A leucine on a surface loop, flanked by helices on one side and a strand on the other, marks the site that this nanobody covers. The target is an antibiotic biosynthesis monooxygenase from Paenisporosarcina. Nothing here was measured: every structure and every effect on binding comes from a prediction model.

Target sequence: MIIIHAKFQLQADQEQAFLEEIRQLITGSRAESANFSYDLMKDTENEYVYTMVEVWADLAGVESHNKSDHYISFVGKAPQYLARPLDVKVYESKEI

Starting nanobody: QVQLQESGGGLVQAGGSLRLSCAASGRILFIVRMGWYRQAPGKERELVATIILGGMIFYADSVRGRFTIARDNAKNTVYLQMNSLNPEDTAVYYCNANIFDSSRGGSYDYWGQGTQVTVSS

Folding the sequences together gives this model.
């Protein structure tokens, strides 16, 4: 399994637009056969900070996701919402 | 072993252009991020531009509109087109990549040796 944490640090005036746009990404991603979960988490201690927590079957699934229409559409808009560059961590994991 | 090799640095007059290249070599399974940092004498290393997850691009405010980052995924190569250069752009430019390494169970940062860019007035 591949776990991804993608941290979004938003501009304060872009939060609503971000949340509206990211719904399509979430819906499309959860429909991918290699996706096990795709959940947007709000940071309770830092305003305008969200982390996408993703679980994928393998790297081939992640590569297919990066070429999907819903991913490409979101990526083209995402920089306008962010105050800082996206922070991404990728892990190889087993559920025990 | 993963290695990053920069090229394209040099001396240029103000208003000129340079194009940097960085090729990643070795066992490359998955690239999370590629990009460029720079360090001027007596300053801390700073972000210039990045491409993340195959398409999301960021620029530092100081280079926005003058520099363009692009990636050739087939060659594992990132480019930085630098236009309208000024003396404040003088620095060593470092290629950076965050690459998934299955033997270590995650993604890790790799750095090139750096290439000097000097902009004369």
């Amino acid at each position: 399994m591949i776990i991804i944490h993608a941290k979004f640090q938003l501009q304060a005036d872009q939060e609503q637009a971000f949340l509206e746009e990211i719904r399509q990404l979430i819906t499309g991603s959860r429909a991918e056969s290699a996706n096990f979960s795709y959940d947007l988490m709000k940071d309770t201690e830092n305003e305008y900070v969200y982390t996408m927590v993703e679980v994928w079957a393998d790297l081939a699934g992640v590569e297919s996701h990066n070429k999907s229409d819903h991913y490409i559409s979101f990526v083209g808009k995402a920089p306008q919402y962010l105050a800082r560059p996206l922070d991404v961590k990728v892990y190889e994991s087993k559920e025990i | 072993q993963v290695q990053l090799q920069e090229s394209g640095g040099g001396l240029v007059q103000a208003g000129g252009s340079l194009r940097l290249s960085c090729a990643a070599s070795g066992r490359i399974l998955f690239i999370v991020r590629m990009g460029w940092y720079r360090q001027a004498p007596g300053k801390e290393r700073e972000l210039v531009a990045t491409i993340i997850l195959g398409g999301m691009i960021f620029y530092a405010d100081s280079v926005r509109g003058r520099f363009t980052i692009a990636r050739d995924n087939a060659k594992n190569t990132v480019y930085l087109q630098m236009n309208s250069l000024n003396p404040e752009d003088t620095a060593v430019y470092y290629c950076n990549a965050n690459i998934f390494d299955s033997s270590r169970g995650g993604s890790y940062d790799y750095w090139g040796q750096g290439t000097q860019v000097t902009v004369s007035s």

Residues are numbered sequentially along each chain, not by an antibody scheme. In the starting design, the binder's CDR1 touches the target helix bearing L59, V62 and E63, along with the strand at V88 and V90. CDR2 spans another target helix and the loop around L86, while CDR3 pairs its backbone with the strand at V90 and E92. Each trial modifies the best design so far and is compared with it.

The first trial is F58D in CDR2, where the binder's phenylalanine rests against target R84 and P85. It is predicted to diminish binding sharply, and the model cannot place the nanobody with confidence. Aspartate might seem a natural partner for an arginine, but the broad nonpolar face of the ring probably matters more here.

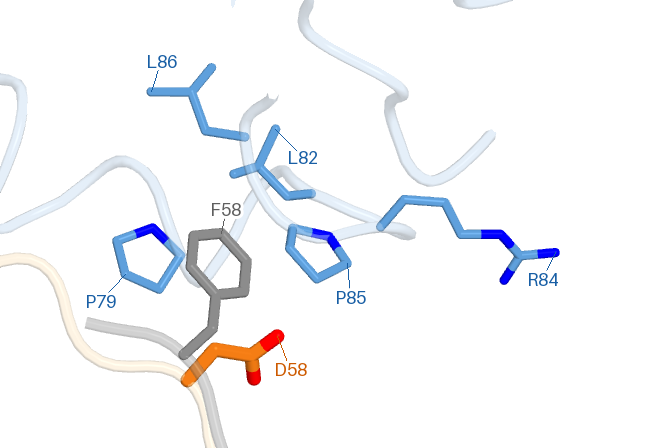
Binder F58D near target R84, P85 and L86, with the old side chain gray, the new one orange and target residues blue. Throughout, dashed lines are the polar contacts of just the one model drawn; the text counts only contacts that most of the models share.

Next, I52F enlarges a CDR2 side chain that lies against target L86. The result is a predicted loss. The ring reaches target V88 as well as L86, but binder V32 loses target V90 and binder F100 loses target E92. The extra bulk may shift the neighboring loops.

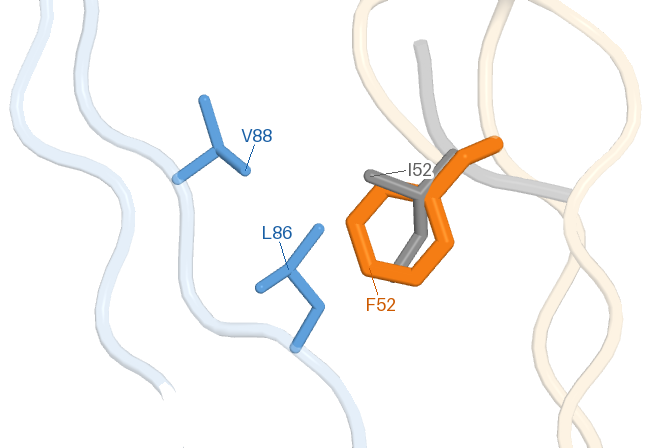
Binder I52F beside target L86 and V88.

L53R replaces a CDR2 leucine that touches target V88 and hydrogen bonds through its backbone to target Y71. This is predicted to improve binding. Arginine trades those contacts for a salt bridge with target E63, and binder F58 picks up target A83. The charge pair may help, though so might simply removing the leucine. R53 is carried forward.

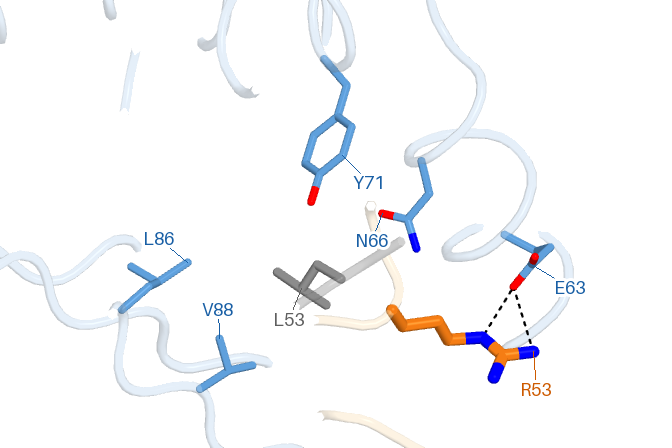
Binder L53R with target E63, N66, Y71, L86 and V88.

F30A/V32L alters CDR1, where F30 sits on target L59 and V32 on target V88 and V90. Together they are predicted to impair binding severely. A30 makes no consistent contact, and L32 keeps only V90. Thinner hydrophobic coverage is a likely cause, but the trial cannot separate the two substitutions.

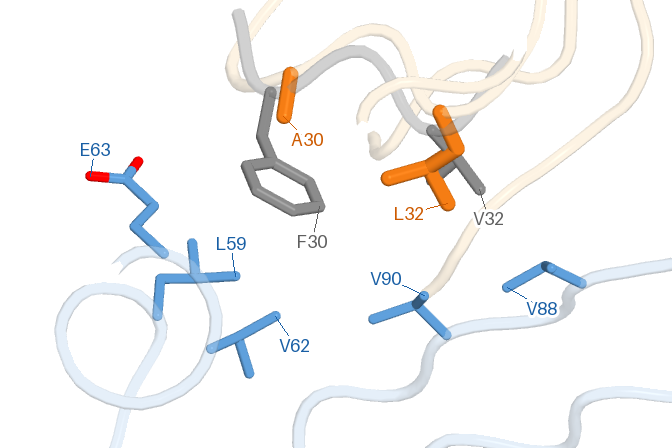
Binder F30A/V32L among target L59, V62, E63, V88 and V90.

In CDR3, S107A removes the hydroxyl from a serine that hydrogen bonds to the backbone of target V90, through both its backbone and its side chain. Predicted binding is essentially unchanged. Alanine leans on V90 without those bonds, and the R53 salt bridge disappears, while binder F30 and I52 gain contacts. These shifts may cancel out, and serine stays.

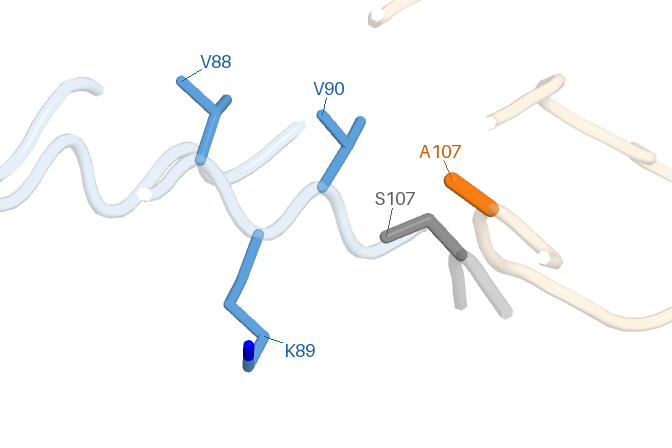
Binder S107A alongside target V88, K89 and V90.

F58V puts a small hydrophobic residue in place of the ring, which now covers target L82, A83, R84 and P85. It is predicted to diminish binding. Valine only grazes P85, and the R53 salt bridge is lost. Being nonpolar seems insufficient without the size to span this loop.

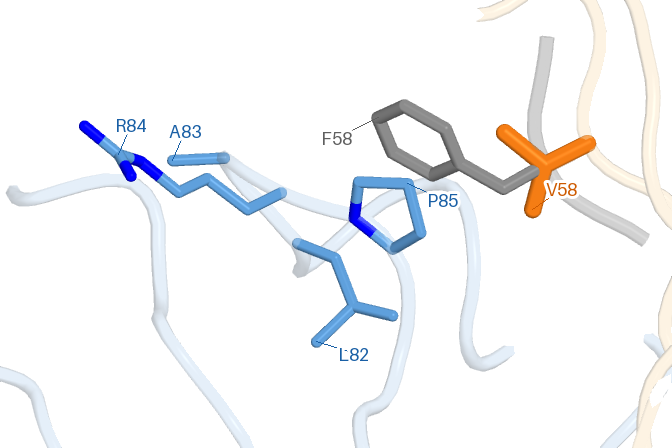
Binder F58V facing the target loop from L82 to P85.

I57G strips the side chain from a CDR2 residue that just brushes target P79. The outcome is a predicted loss. Glycine brushes P79 too, so direct contacts do not explain it. A more flexible CDR2 backbone is one possibility.

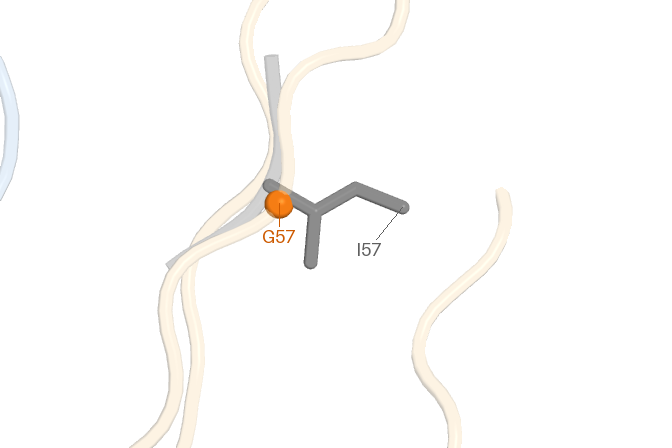
Binder I57G, with no target residue near enough to be drawn.

R53Y exchanges the arginine that pairs with target E63 for an aromatic residue. It is predicted to impair binding. Tyrosine lies against target V62 and E63 and hydrogen bonds to the glutamate, so contact is not lacking. A rigid ring may be harder to accommodate here than a flexible arginine.

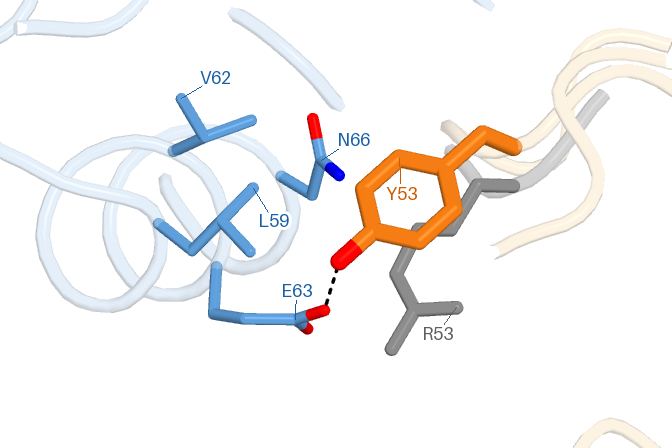
Binder R53Y near target L59, V62, E63 and N66.

F58R places a long, positively charged side chain where the ring covers target L82 through P85. A large predicted loss follows, with no reliable binding orientation. Repulsion from target R84 could contribute, but aspartate and valine also fared poorly, which points to the missing ring as the shared cause.

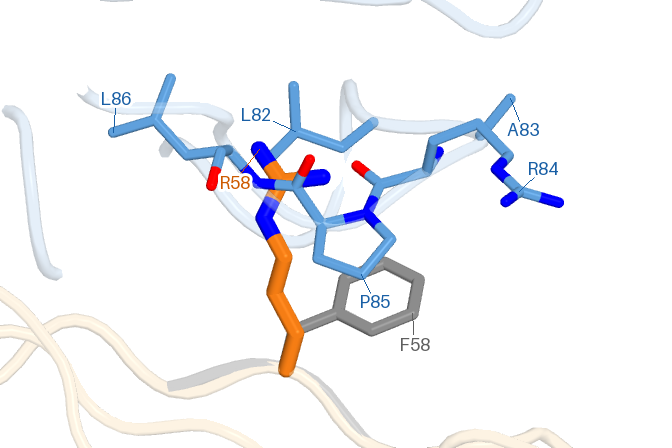
Binder F58R, overlaid on the earlier design's pose, with target L82 through L86.

I52R introduces a charge where isoleucine now makes only glancing contact with target Y71, L86 and V88. It is predicted to diminish binding greatly, again leaving the nanobody's placement uncertain. Arginine is probably too long, and its charge costly to bury among these largely nonpolar residues.

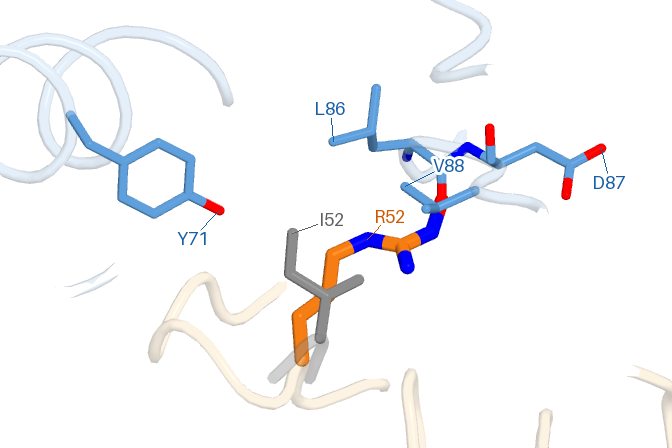
Binder I52R with target Y71, L86, D87 and V88.

G54F adds a ring to a CDR2 glycine that lightly touches target N66, Y71 and V75. The predicted loss is large, even though phenylalanine settles against N66. There may be little room beside these helices, or the binder's loop may need a backbone shape that glycine adopts most easily.

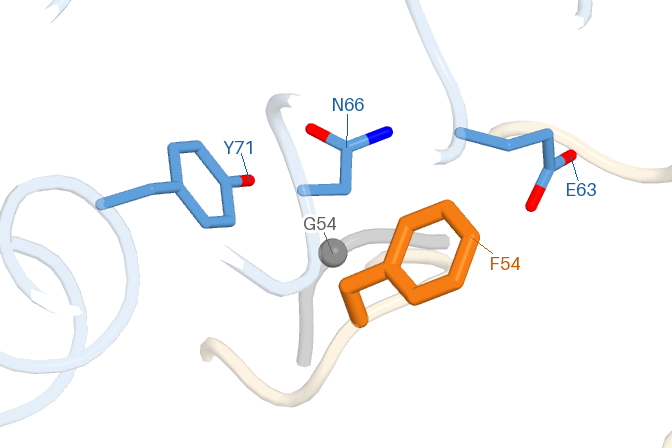
Binder G54F near target E63, N66 and Y71.

I52T swaps the isoleucine skimming target Y71, L86 and V88 for a smaller, more polar residue with the same branching. It is predicted to boost binding. Threonine rests on L86, and binder M56 gains target F74 and L82, although CDR3 loses hydrogen bonds to target V90 and E92. Less bulk may let CDR2 seat more closely. T52 joins R53 in the best design so far.

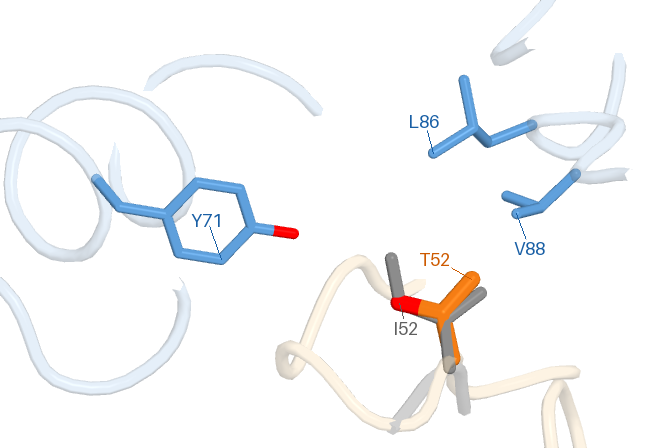
Binder I52T beside target Y71, L86 and V88.

R53A cuts back the arginine that lies against target E63 and forms the salt bridge. Predicted binding stays about level. Alanine only grazes target N66, while binder G105 recovers its backbone bond to target E92. The salt bridge therefore looks dispensable in this design, and the earlier predicted gain may owe something to losing leucine. Arginine is retained.

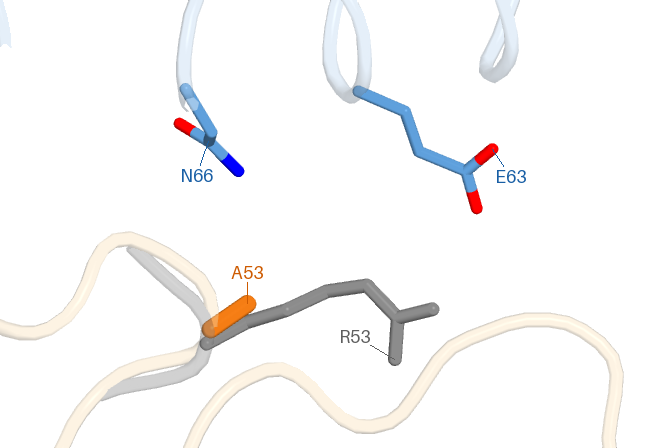
Binder R53A with target E63 and N66.

V32W puts the largest side chain where valine meets target V88 and V90. It is predicted to impair binding heavily. Tryptophan touches target L59, V62 and V90 but leaves V88, while binder T52 loses target L86 and binder F100 loses V90. The big ring probably wedges its neighbors away from the surface.

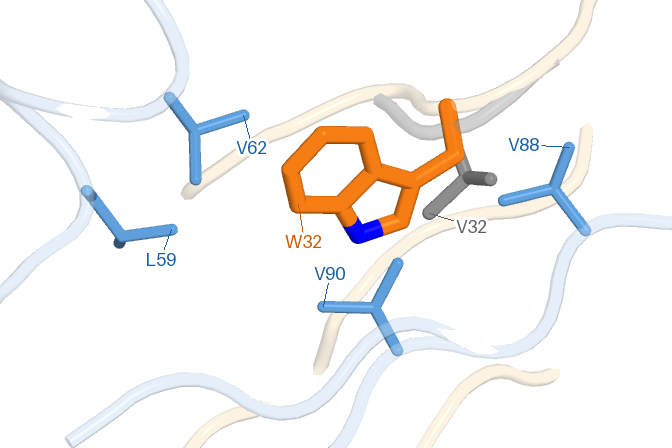
Binder V32W among target L59, V62, V88 and V90.

I57F/G105K changes two loops at once: I57 in CDR2 brushes target P79, and G105 in CDR3 has no consistent contact. The pair gives a predicted gain. F57 rests on P79, while K105 lies against target E92 and bonds to it backbone to backbone. Binder L29 also reaches target L59, and the S107 side chain regains its bond to target V90. Rings pack well on proline, and lysine suits an acidic neighbor, although no salt bridge appears. Either substitution could be responsible, and both are carried forward.

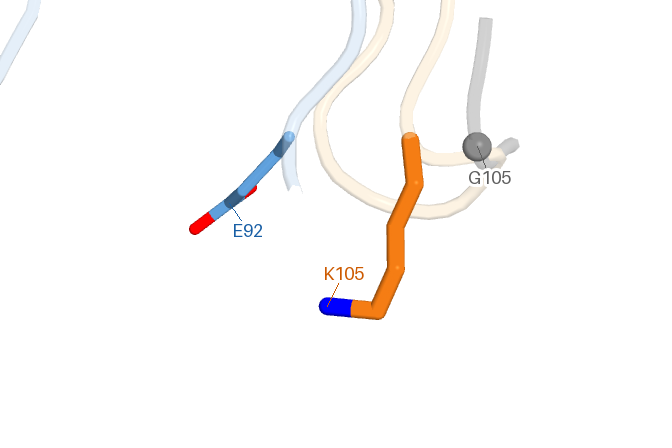
Binder G105K, one of this trial's two substitutions, beside target E92.

G54M tries a flexible side chain at the glycine close to target N66, Y71 and V75. It is predicted to diminish binding steeply. Methionine contacts N66 and Y71, but binder L29 and F100 both lose target L59, and binder T52 loses target L86. With a ring and a flexible chain faring alike, this position seems to need glycine's small size or backbone freedom.

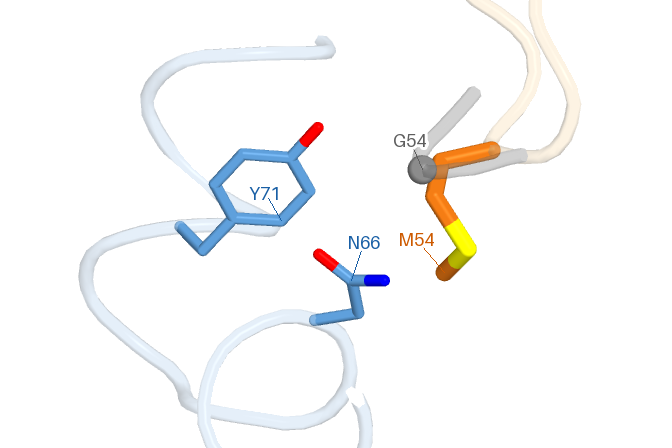
Binder G54M next to target N66 and Y71.

T52L places a larger hydrophobic residue where threonine sits on target L86. This is predicted to impair binding. Leucine adds target V88, as phenylalanine did, but binder M56 loses target P79 and L82. Bulk at position 52 again appears to cost more elsewhere than it earns locally.

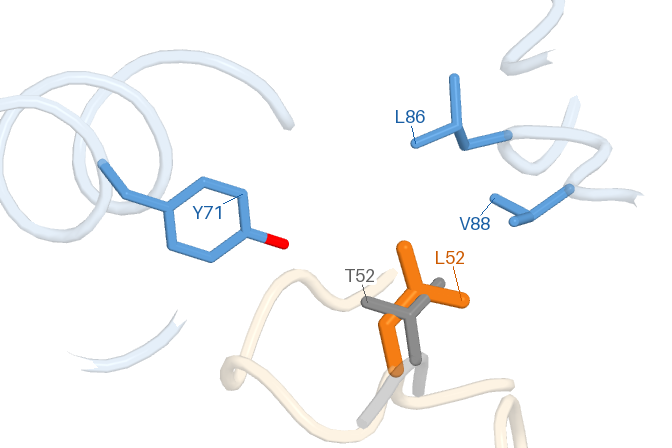
Binder T52L with target Y71, L86 and V88.

V32A/F57D shrinks the valine on target V88 and V90 and puts a charge in place of the ring on target P79. The combination brings a large predicted loss. A32 keeps only V88, D57 hardly reaches P79, and binder M56 and K105 also lose some contact. Both substitutions remove nonpolar surface, so either or both could account for the result.

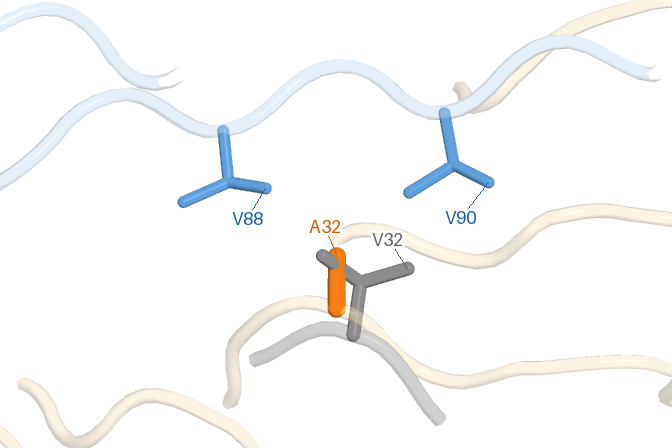
Binder V32A, one of this trial's two substitutions, by target V88 and V90.

The best design overall carries I52T/L53R/I57F/G105K. It shows a large predicted gain over the starting nanobody, and its interface is modelled with confidence.

Final nanobody: QVQLQESGGGLVQAGGSLRLSCAASGRILFIVRMGWYRQAPGKERELVATITRGGMFFYADSVRGRFTIARDNAKNTVYLQMNSLNPEDTAVYYCNANIFDSSRKGSYDYWGQGTQVTVSS

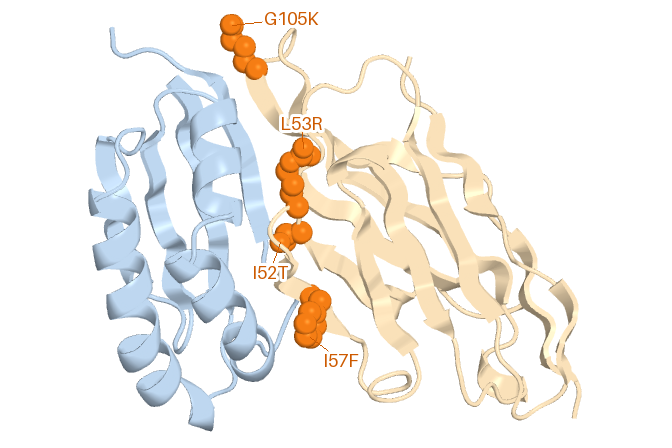
The final complex, with the target pale blue, the binder pale orange and the side chains that differ from the start shown as orange spheres.

Against this target, the predictions favor broad hydrophobic coverage with small residues in the tight spots. The clearest preference is for phenylalanine at binder position 58, across the target loop from L82 to P85. Beside it, binder M56 spreads over target F74, V75, A78, P79, L82 and L86, though it was never varied. A ring at position 57 fits target P79, but was tested only together with K105. Position 52 does best with compact threonine on target L86, and position 54 with glycine.

Across the rest of the site, the favored design keeps a modest valine at binder position 32 on target V88 and V90, with binder L29, F30 and F100 gathered around target L59. CDR3 pairs with the target strand through K105 and S107, although alanine is tolerated at 107. Position 53, near target E63, accepts arginine or alanine and is less suited to leucine or tyrosine. The predictions argue against charge or a small side chain at 58, bulky or long side chains at 52 and 54, and tryptophan at 32, since new contacts from an oversized residue often come at its neighbors' expense.